Q: The target is a CDC48 N-terminal subdomain protein from Thermofilum: MAMQRKERRLRLRWREEVPAGKAFMHPDTMNELSISSDIEVVIAGKKKLYFTAMPNESVPRGEVWCNTDELKSNGVADNSIATIRAKRVE

The starting binder is a nanobody, numbered sequentially along its chain: EVQLQASGGGLVQAGGSLRLSCAASRSSISTYNVGWYRQAPGKQRELVASISSRGSTLYPDSVKGRFAISRDNAENTVYLQMNSLKPEDTAVYYCNTWRIGGREFWGQGTQVTVSS

Predicted complex (target, then binder):
């Protein structure tokens, strides 16, 4: 049986300065969720997006900063709540 | 633009130590976050240490307590001290820089091989 991934519901933010394909997260949040690379972002319990997480201490612990146009093109509103967890290896 | 050169890899026995260096040129890295990543064959590249421009560090659980990142802005260099090495640490190690509003810069990798 696969081990359960640590996860947390966090607020997604539109940020134009975040490159597409990336997400900025507070390093403490990354540590707590055992994230060292890609993340799975689950919205409304079924839509899944994937980003490479980058630590940045300017990001509030309750937030994940993503590219504005990338979230818009996926139909994700600013301040949407999503489940964040490390992307499953394999 | 920042140019990065990673060095210090090699072959080491389990339990041993290595110190990697990431030397930057063409621009100061003092305002950048700097990270060390590793990638083993068939595996996803993963962060193993980062240090912010203000000196805050992050380590994933797999290396916490064994790896230590430090920066020397006067030498424009970031170091990764790797202690108590395990065969699972075998990978190509890369350094990179990033900041809000700037592009990422990556160095070439340096191979670390830990034998049992």

Where do they meet?

A: The nanobody's CDR2 loop lies against the target's helical Pro27, Met30 and Asn31 and its loop residue Glu57. CDR3 covers target strand residues Lys22, Phe24, Met54, Pro55 and Trp65, while the framework touches target Ser36. All structures and binding effects here are computed estimates, untested by experiment.

Q: The starting design is the current lead. Is it a worse binder after Arg54Lys?

A: No, it is predicted to bind about the same, and the edit is not kept. This CDR2 arginine forms a salt bridge with target Glu57, which lysine only grazes. The bridge seems dispensable, at least while the positive charge remains.

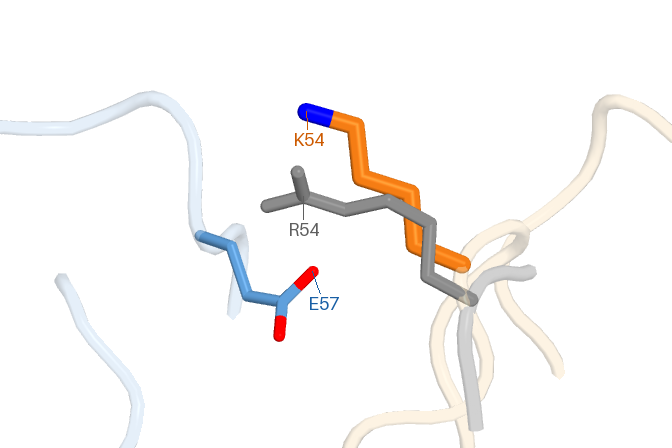
Arg54Lys beside target Glu57, with the old side chain gray, the new one orange and target residues blue. These views use one predicted model apiece and draw its polar contacts as dashes; the description keeps to bonds found in a majority of the models.

Q: Would you expect Ser56His, in CDR2, to destabilise the complex?

A: No, it is likely stabilised, and this becomes the current lead. Serine hydrogen-bonds to target Glu57. Histidine instead packs on target Pro27 and hydrogen-bonds to Asp28, while binder Leu58 gains contact with target Pro55. The added packing plausibly explains the gain.

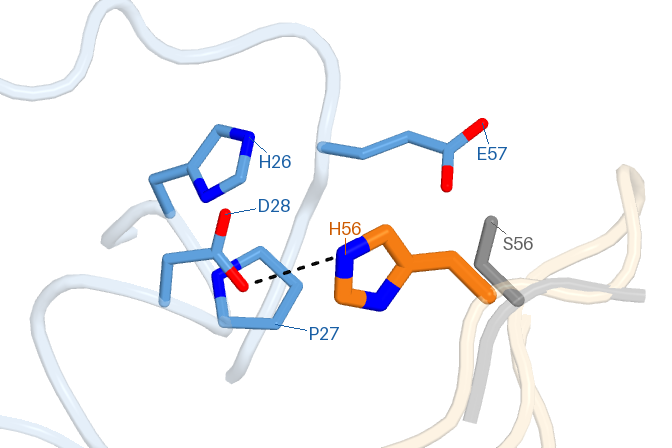
Ser56His with target Pro27, Asp28 and Glu57.

Q: Does Trp98Tyr, in CDR3, weaken binding?

A: Yes, it is predicted to. In the current lead, tryptophan rests on target Phe24, Met54 and Pro55 and hydrogen-bonds to the Pro55 backbone. Tyrosine keeps everything except Phe24, suggesting that its smaller ring covers too little of this hydrophobic patch.

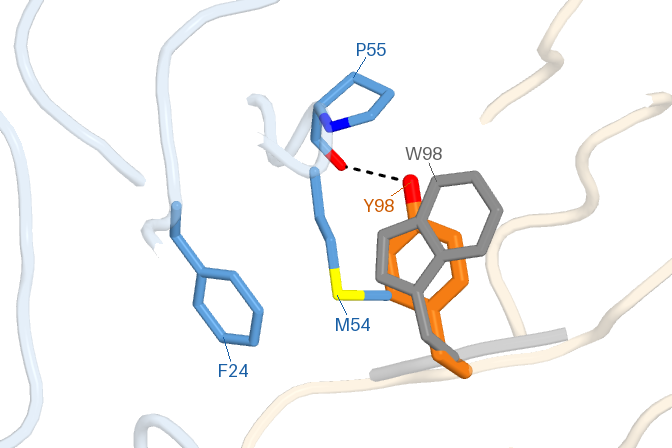
Trp98Tyr with target Phe24, Met54 and Pro55.

Q: Is the binder worse after Gly102Pro?

A: Yes, it is modelled as binding worse. This CDR3 glycine has no lasting target contact. Proline brushes target Glu17 and Pro19, but binder Ile100 loses target Asn56, perhaps because the stiffer backbone shifts the loop.

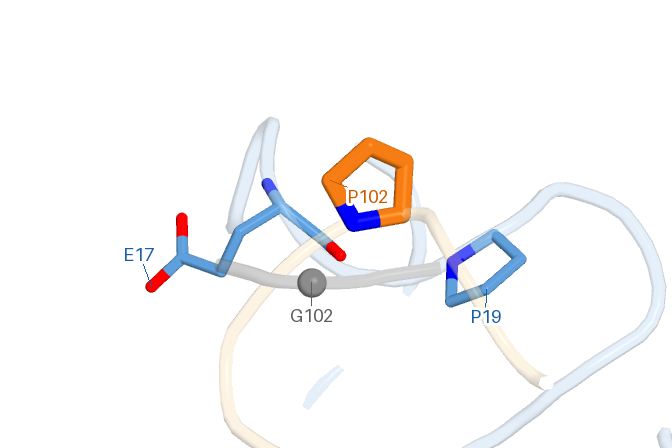
Gly102Pro near target Glu17 and Pro19, with the old binder laid onto the new pose.

Q: Would Asn33Thr, in CDR1, destabilise the complex?

A: Yes, it likely would. Asparagine lightly touches target Pro55 and Asn56, and threonine only Pro55. Such faint contacts do little to explain the loss.

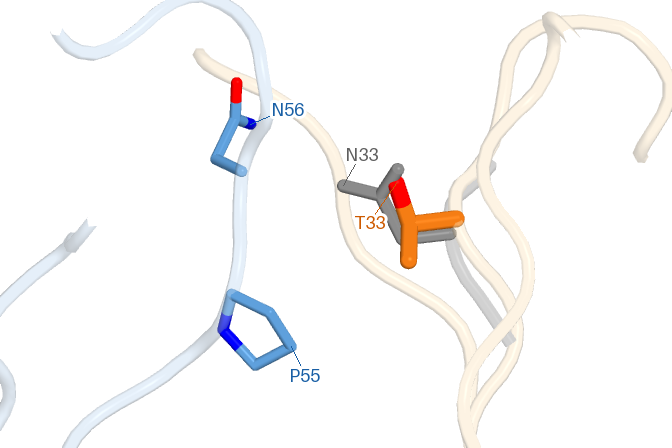
Asn33Thr with target Pro55 and Asn56.

Q: Do Leu58Val and Ile100Leu together weaken binding?

A: No, predicted binding looks unaffected, and the current lead stays. In CDR2, valine keeps target Pro27, Asn31 and Pro55 but loses Met30. In CDR3, leucine keeps target Glu17, Phe24 and Trp65 but loses Asn56. Binder Gln44 loses a hydrogen bond to target Ser37, while new ones to target Asn31 and Ser34 may compensate.

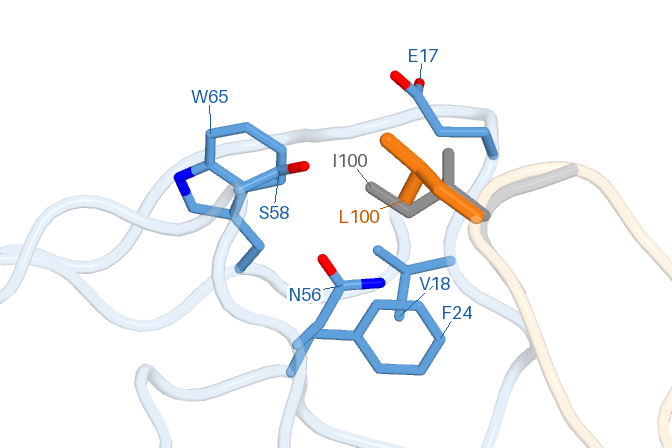
Ile100Leu with target Glu17, Phe24, Asn56 and Trp65.

Q: Is the binder worse after Ser52Asp with Arg54Leu?

A: Yes, it is predicted to be far worse. Both original CDR2 residues engage target Glu57, and the variant has no reliable pose. Adding a negative charge and removing a positive one beside a glutamate is plausibly unfavorable, though the edits cannot be judged separately.

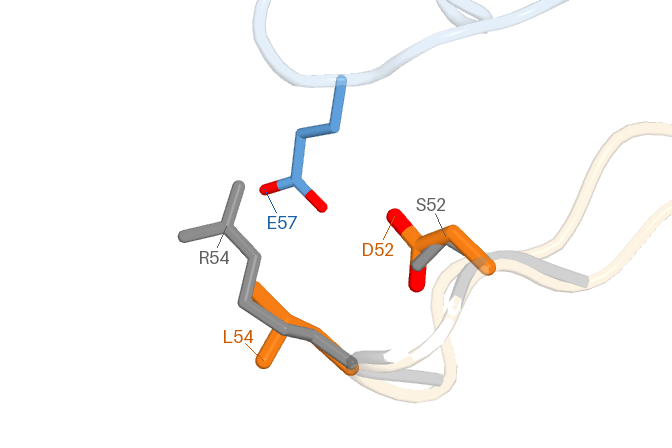
Ser52Asp and Arg54Leu with target Glu57.

Q: Would you expect Ser52Pro to destabilise the complex?

A: Yes, it is likely destabilised greatly, with no dependable pose left. Serine packs against target Glu57 and hydrogen-bonds to it. Proline has no hydrogen bond to donate and may also distort CDR2.

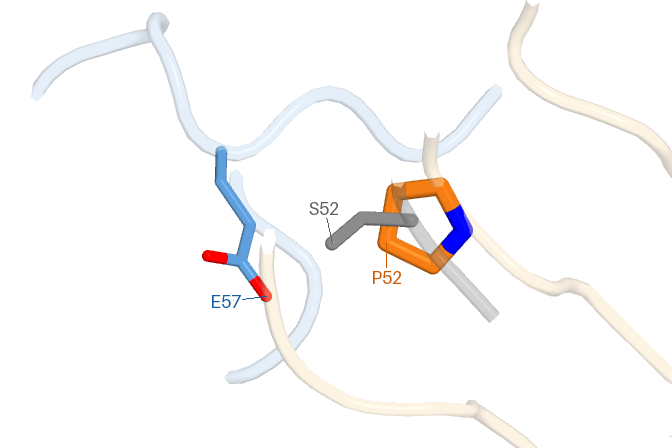
Ser52Pro with target Glu57.

Q: Does Tyr59Trp, in CDR2, weaken binding?

A: Yes, in the prediction it does. Either ring only skims target Asn31, but neighboring binder Leu58 loses target Pro55. The cost may therefore be indirect.

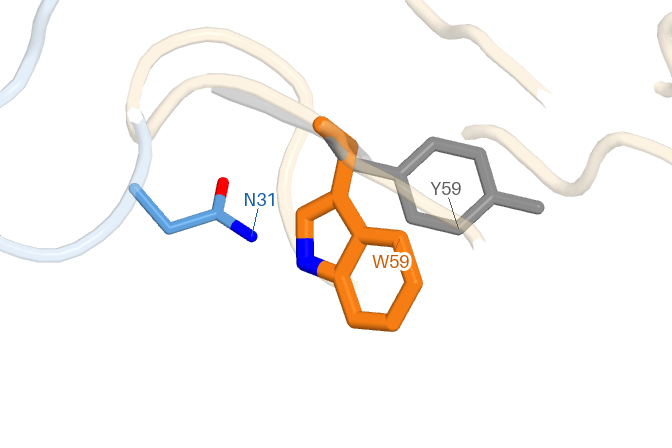
Tyr59Trp with target Asn31.

Q: Is the binder worse after Asn33Phe with Tyr59Ala?

A: Yes, much worse by prediction. The original residues only graze target Pro55, Asn56 and Asn31, yet the variant cannot be placed with confidence. Crowding at 33 or lost support at 59 could contribute, but the contacts do not say.

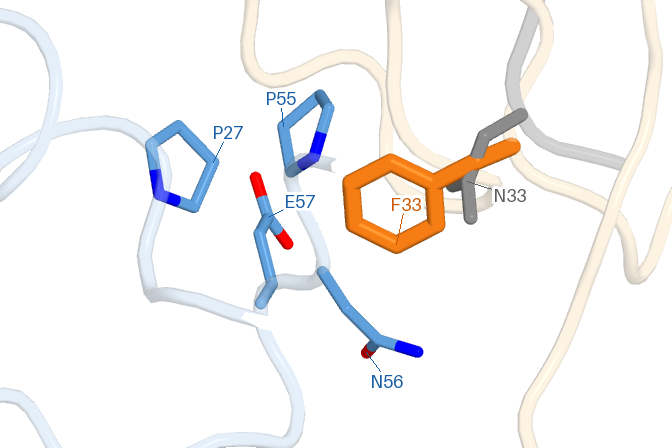
Asn33Phe with target Pro27, Pro55, Asn56 and Glu57.

Q: Would Leu58Val with Trp98Met destabilise the complex?

A: Yes, a large destabilisation is expected. Valine loses target Met30 and Asn31, and methionine loses both the packing and the hydrogen bond at target Pro55. The pose shifts, and framework hydrogen bonds to target Ser36 and Ser37 disappear, although binder Asn33 gains one to Pro55. Shrinking both hydrophobic side chains may leave too little to hold the binder in place.

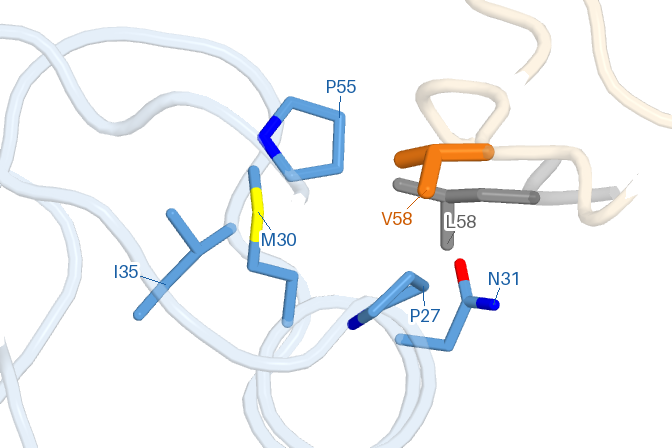
Leu58Val with target Pro27, Met30, Asn31 and Pro55.

Q: Do Ser50Gly and Ser52Ala, both in CDR2, weaken binding?

A: Yes, the predicted weakening is severe, and no trustworthy pose emerges. Binder Ser50 only brushes target Pro55, whereas Ser52 hydrogen-bonds to target Glu57. Losing that hydroxyl is a plausible cause, but the glycine may matter too.

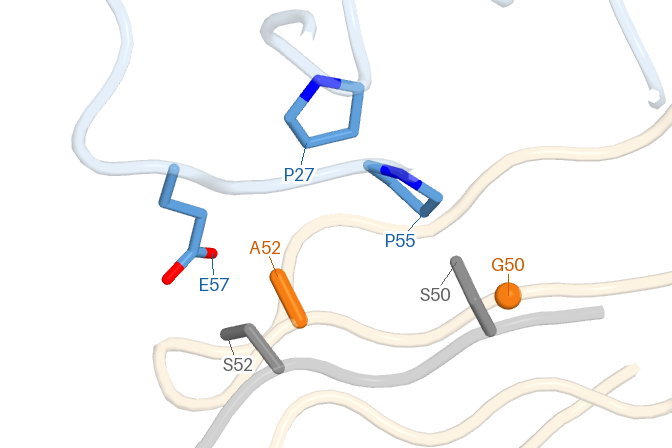
Ser52Ala and Ser50Gly with target Pro27, Pro55 and Glu57.

Q: Is the binder worse after Trp98Leu?

A: Yes, it is expected to bind worse. Leucine holds only target Met54, giving up Phe24, Pro55 and the backbone hydrogen bond. Being hydrophobic is apparently not enough here.

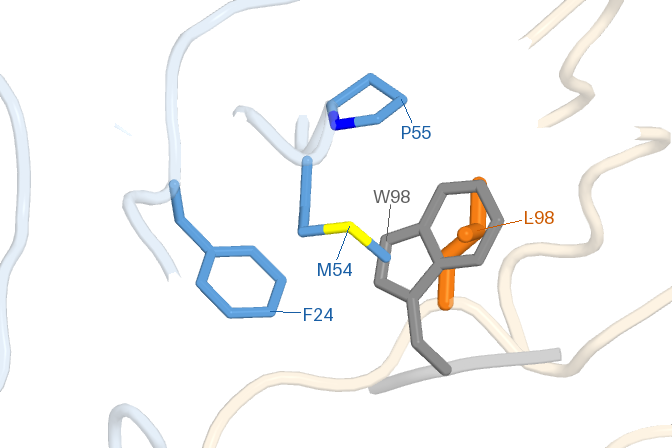
Trp98Leu with target Phe24, Met54 and Pro55.

Q: Would you expect Trp98Asn to destabilise the complex?

A: Yes, it is likely less stable. Asparagine could donate a hydrogen bond, but it seems too short, making only glancing contact with target Phe24, Met54, Pro55 and Asn56.

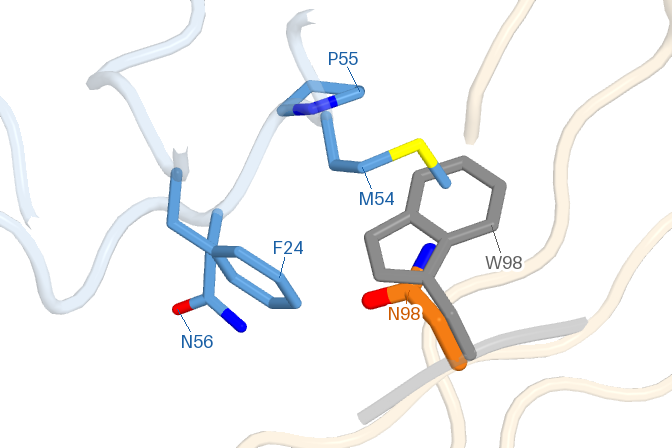
Trp98Asn with target Phe24, Met54, Pro55 and Asn56.

Q: Does Trp98Gln weaken binding?

A: Yes, modelled binding is weaker. Glutamine keeps target Phe24, Met54 and the hydrogen bond to the Pro55 backbone, and binder Asn33 adds another there. Packing on Pro55 is lost, however. Tryptophan's advantage seems to be a broad ring and a donor in one side chain.

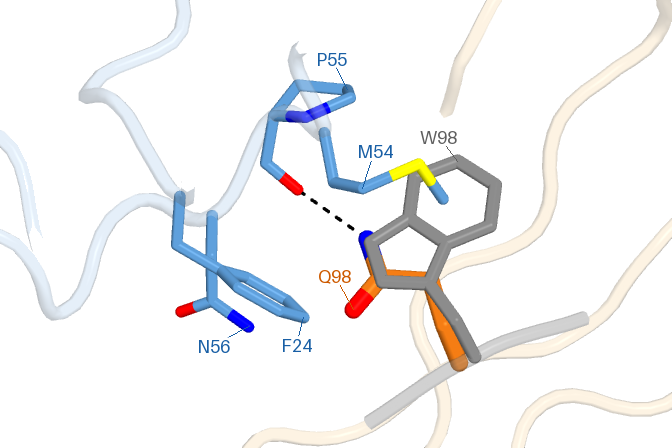
Trp98Gln with target Phe24, Met54, Pro55 and Asn56.

Q: Is the binder worse after Ser52Asp with Ile100Gln?

A: Yes, it is predicted to bind far worse, and its pose is uncertain. The pair replaces a hydrogen-bond donor to target Glu57 with an acid, and makes a residue lying on target Phe24 and Trp65 polar. Either could hurt.

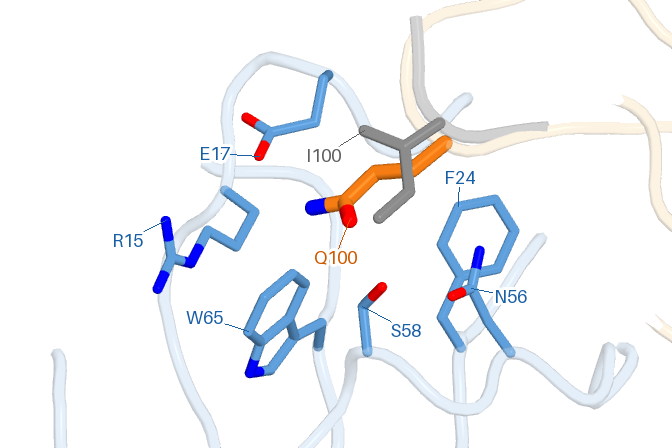
Ile100Gln with target Glu17, Phe24, Asn56 and Trp65, the variant laid onto the earlier design's pose.

Q: Would Ser50Asn with Arg54Met destabilise the complex?

A: Yes, likely by a lot, and no convincing pose is found. Methionine removes the positive charge facing target Glu57, while asparagine adds bulk near target Pro55. Their separate effects are unknown.

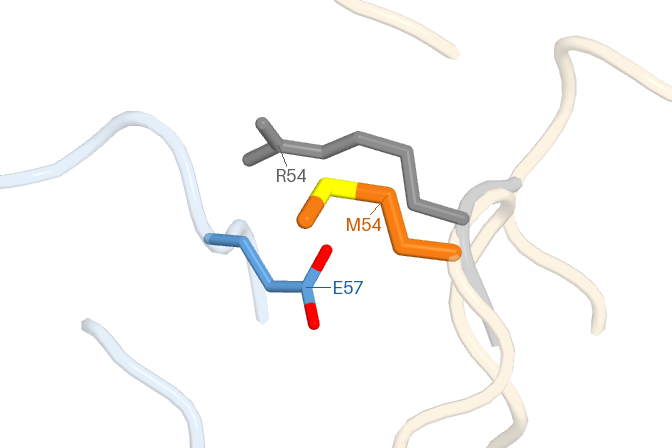
Arg54Met with target Glu57.

Q: Do Ser52Asp and Ile100Thr weaken binding?

A: Yes, sharply, according to the prediction. Aspartate sits close to target Glu57, where like charges should repel in place of serine's hydrogen bond. Threonine hydrogen-bonds to target Asn56 but gives up isoleucine's packing, including that on Phe24 and Trp65. Both changes may contribute.

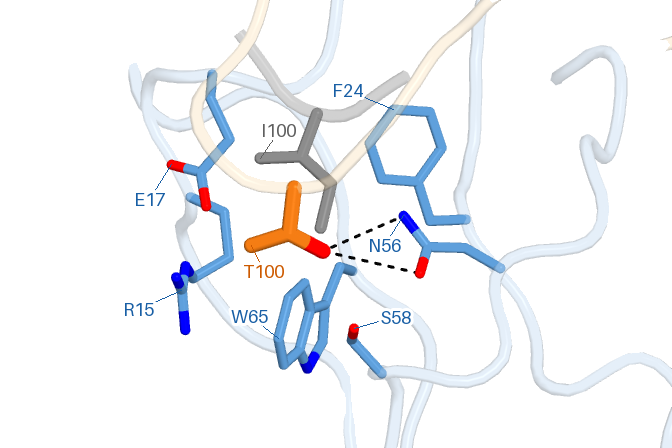
Ile100Thr with target Glu17, Phe24, Asn56 and Trp65.

Q: Is the binder worse after His56Thr with Gly102Pro?

A: No, it is predicted to bind better, and both edits enter the current lead. Threonine still packs on target Pro27 but hydrogen-bonds to Glu57 instead of Asp28. Proline again just brushes target Glu17 and Pro19. Binder Asn33 and Thr57 gain hydrogen bonds to target Pro55 and Asn31, and Ile100 reaches target Ser58, while framework hydrogen bonds to target Ser36 and Ser37 are lost. Proline alone did worse in an earlier round, so threonine appears to make the difference, though whether it needs the proline is unknown.

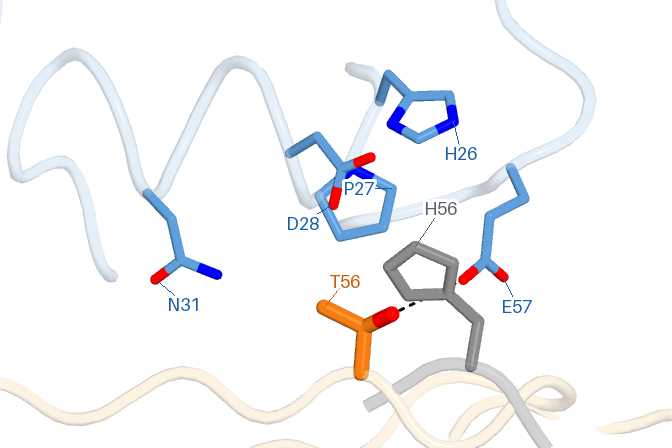
His56Thr with target Pro27, Asp28, Asn31 and Glu57.

Q: Which design is best overall?

A: That one, which differs from the start by Ser56Thr and Gly102Pro. It is predicted to bind far better than the start, with moderate confidence in its interface.

Its sequence is: EVQLQASGGGLVQAGGSLRLSCAASRSSISTYNVGWYRQAPGKQRELVASISSRGTTLYPDSVKGRFAISRDNAENTVYLQMNSLKPEDTAVYYCNTWRIGPREFWGQGTQVTVSS

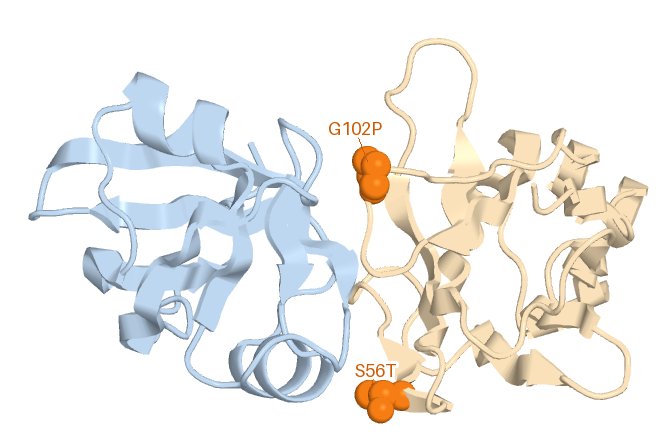
The final complex, with the target pale blue, the binder pale orange and side chains that differ from the start as orange spheres.

Q: What does this target want from a binder?

A: In CDR2, the predictions favor hydrogen-bond donors facing target Glu57: serine at binder position 52, and at 56 a threonine that also packs on target Pro27. Position 54 accepts arginine or lysine, and leucine at 58 covers target Met30, Asn31 and Pro55.

In CDR3, they favor tryptophan at 98, to cover target Met54 and Pro55 and donate to the Pro55 backbone, and a branched hydrophobic residue at 100 against target Phe24 and Trp65. Binder Glu104 pairs with target Lys22, though no round varies it.

They argue against smaller residues at 98, replacing binder Asn33 or Tyr59, and above all replacing Ser52, whether with proline or with an acid beside target Glu57. Polar residues at 100 and uncharged ones at 54 also look risky, but appear only in paired edits. Proline at 102 is favored only alongside Thr56.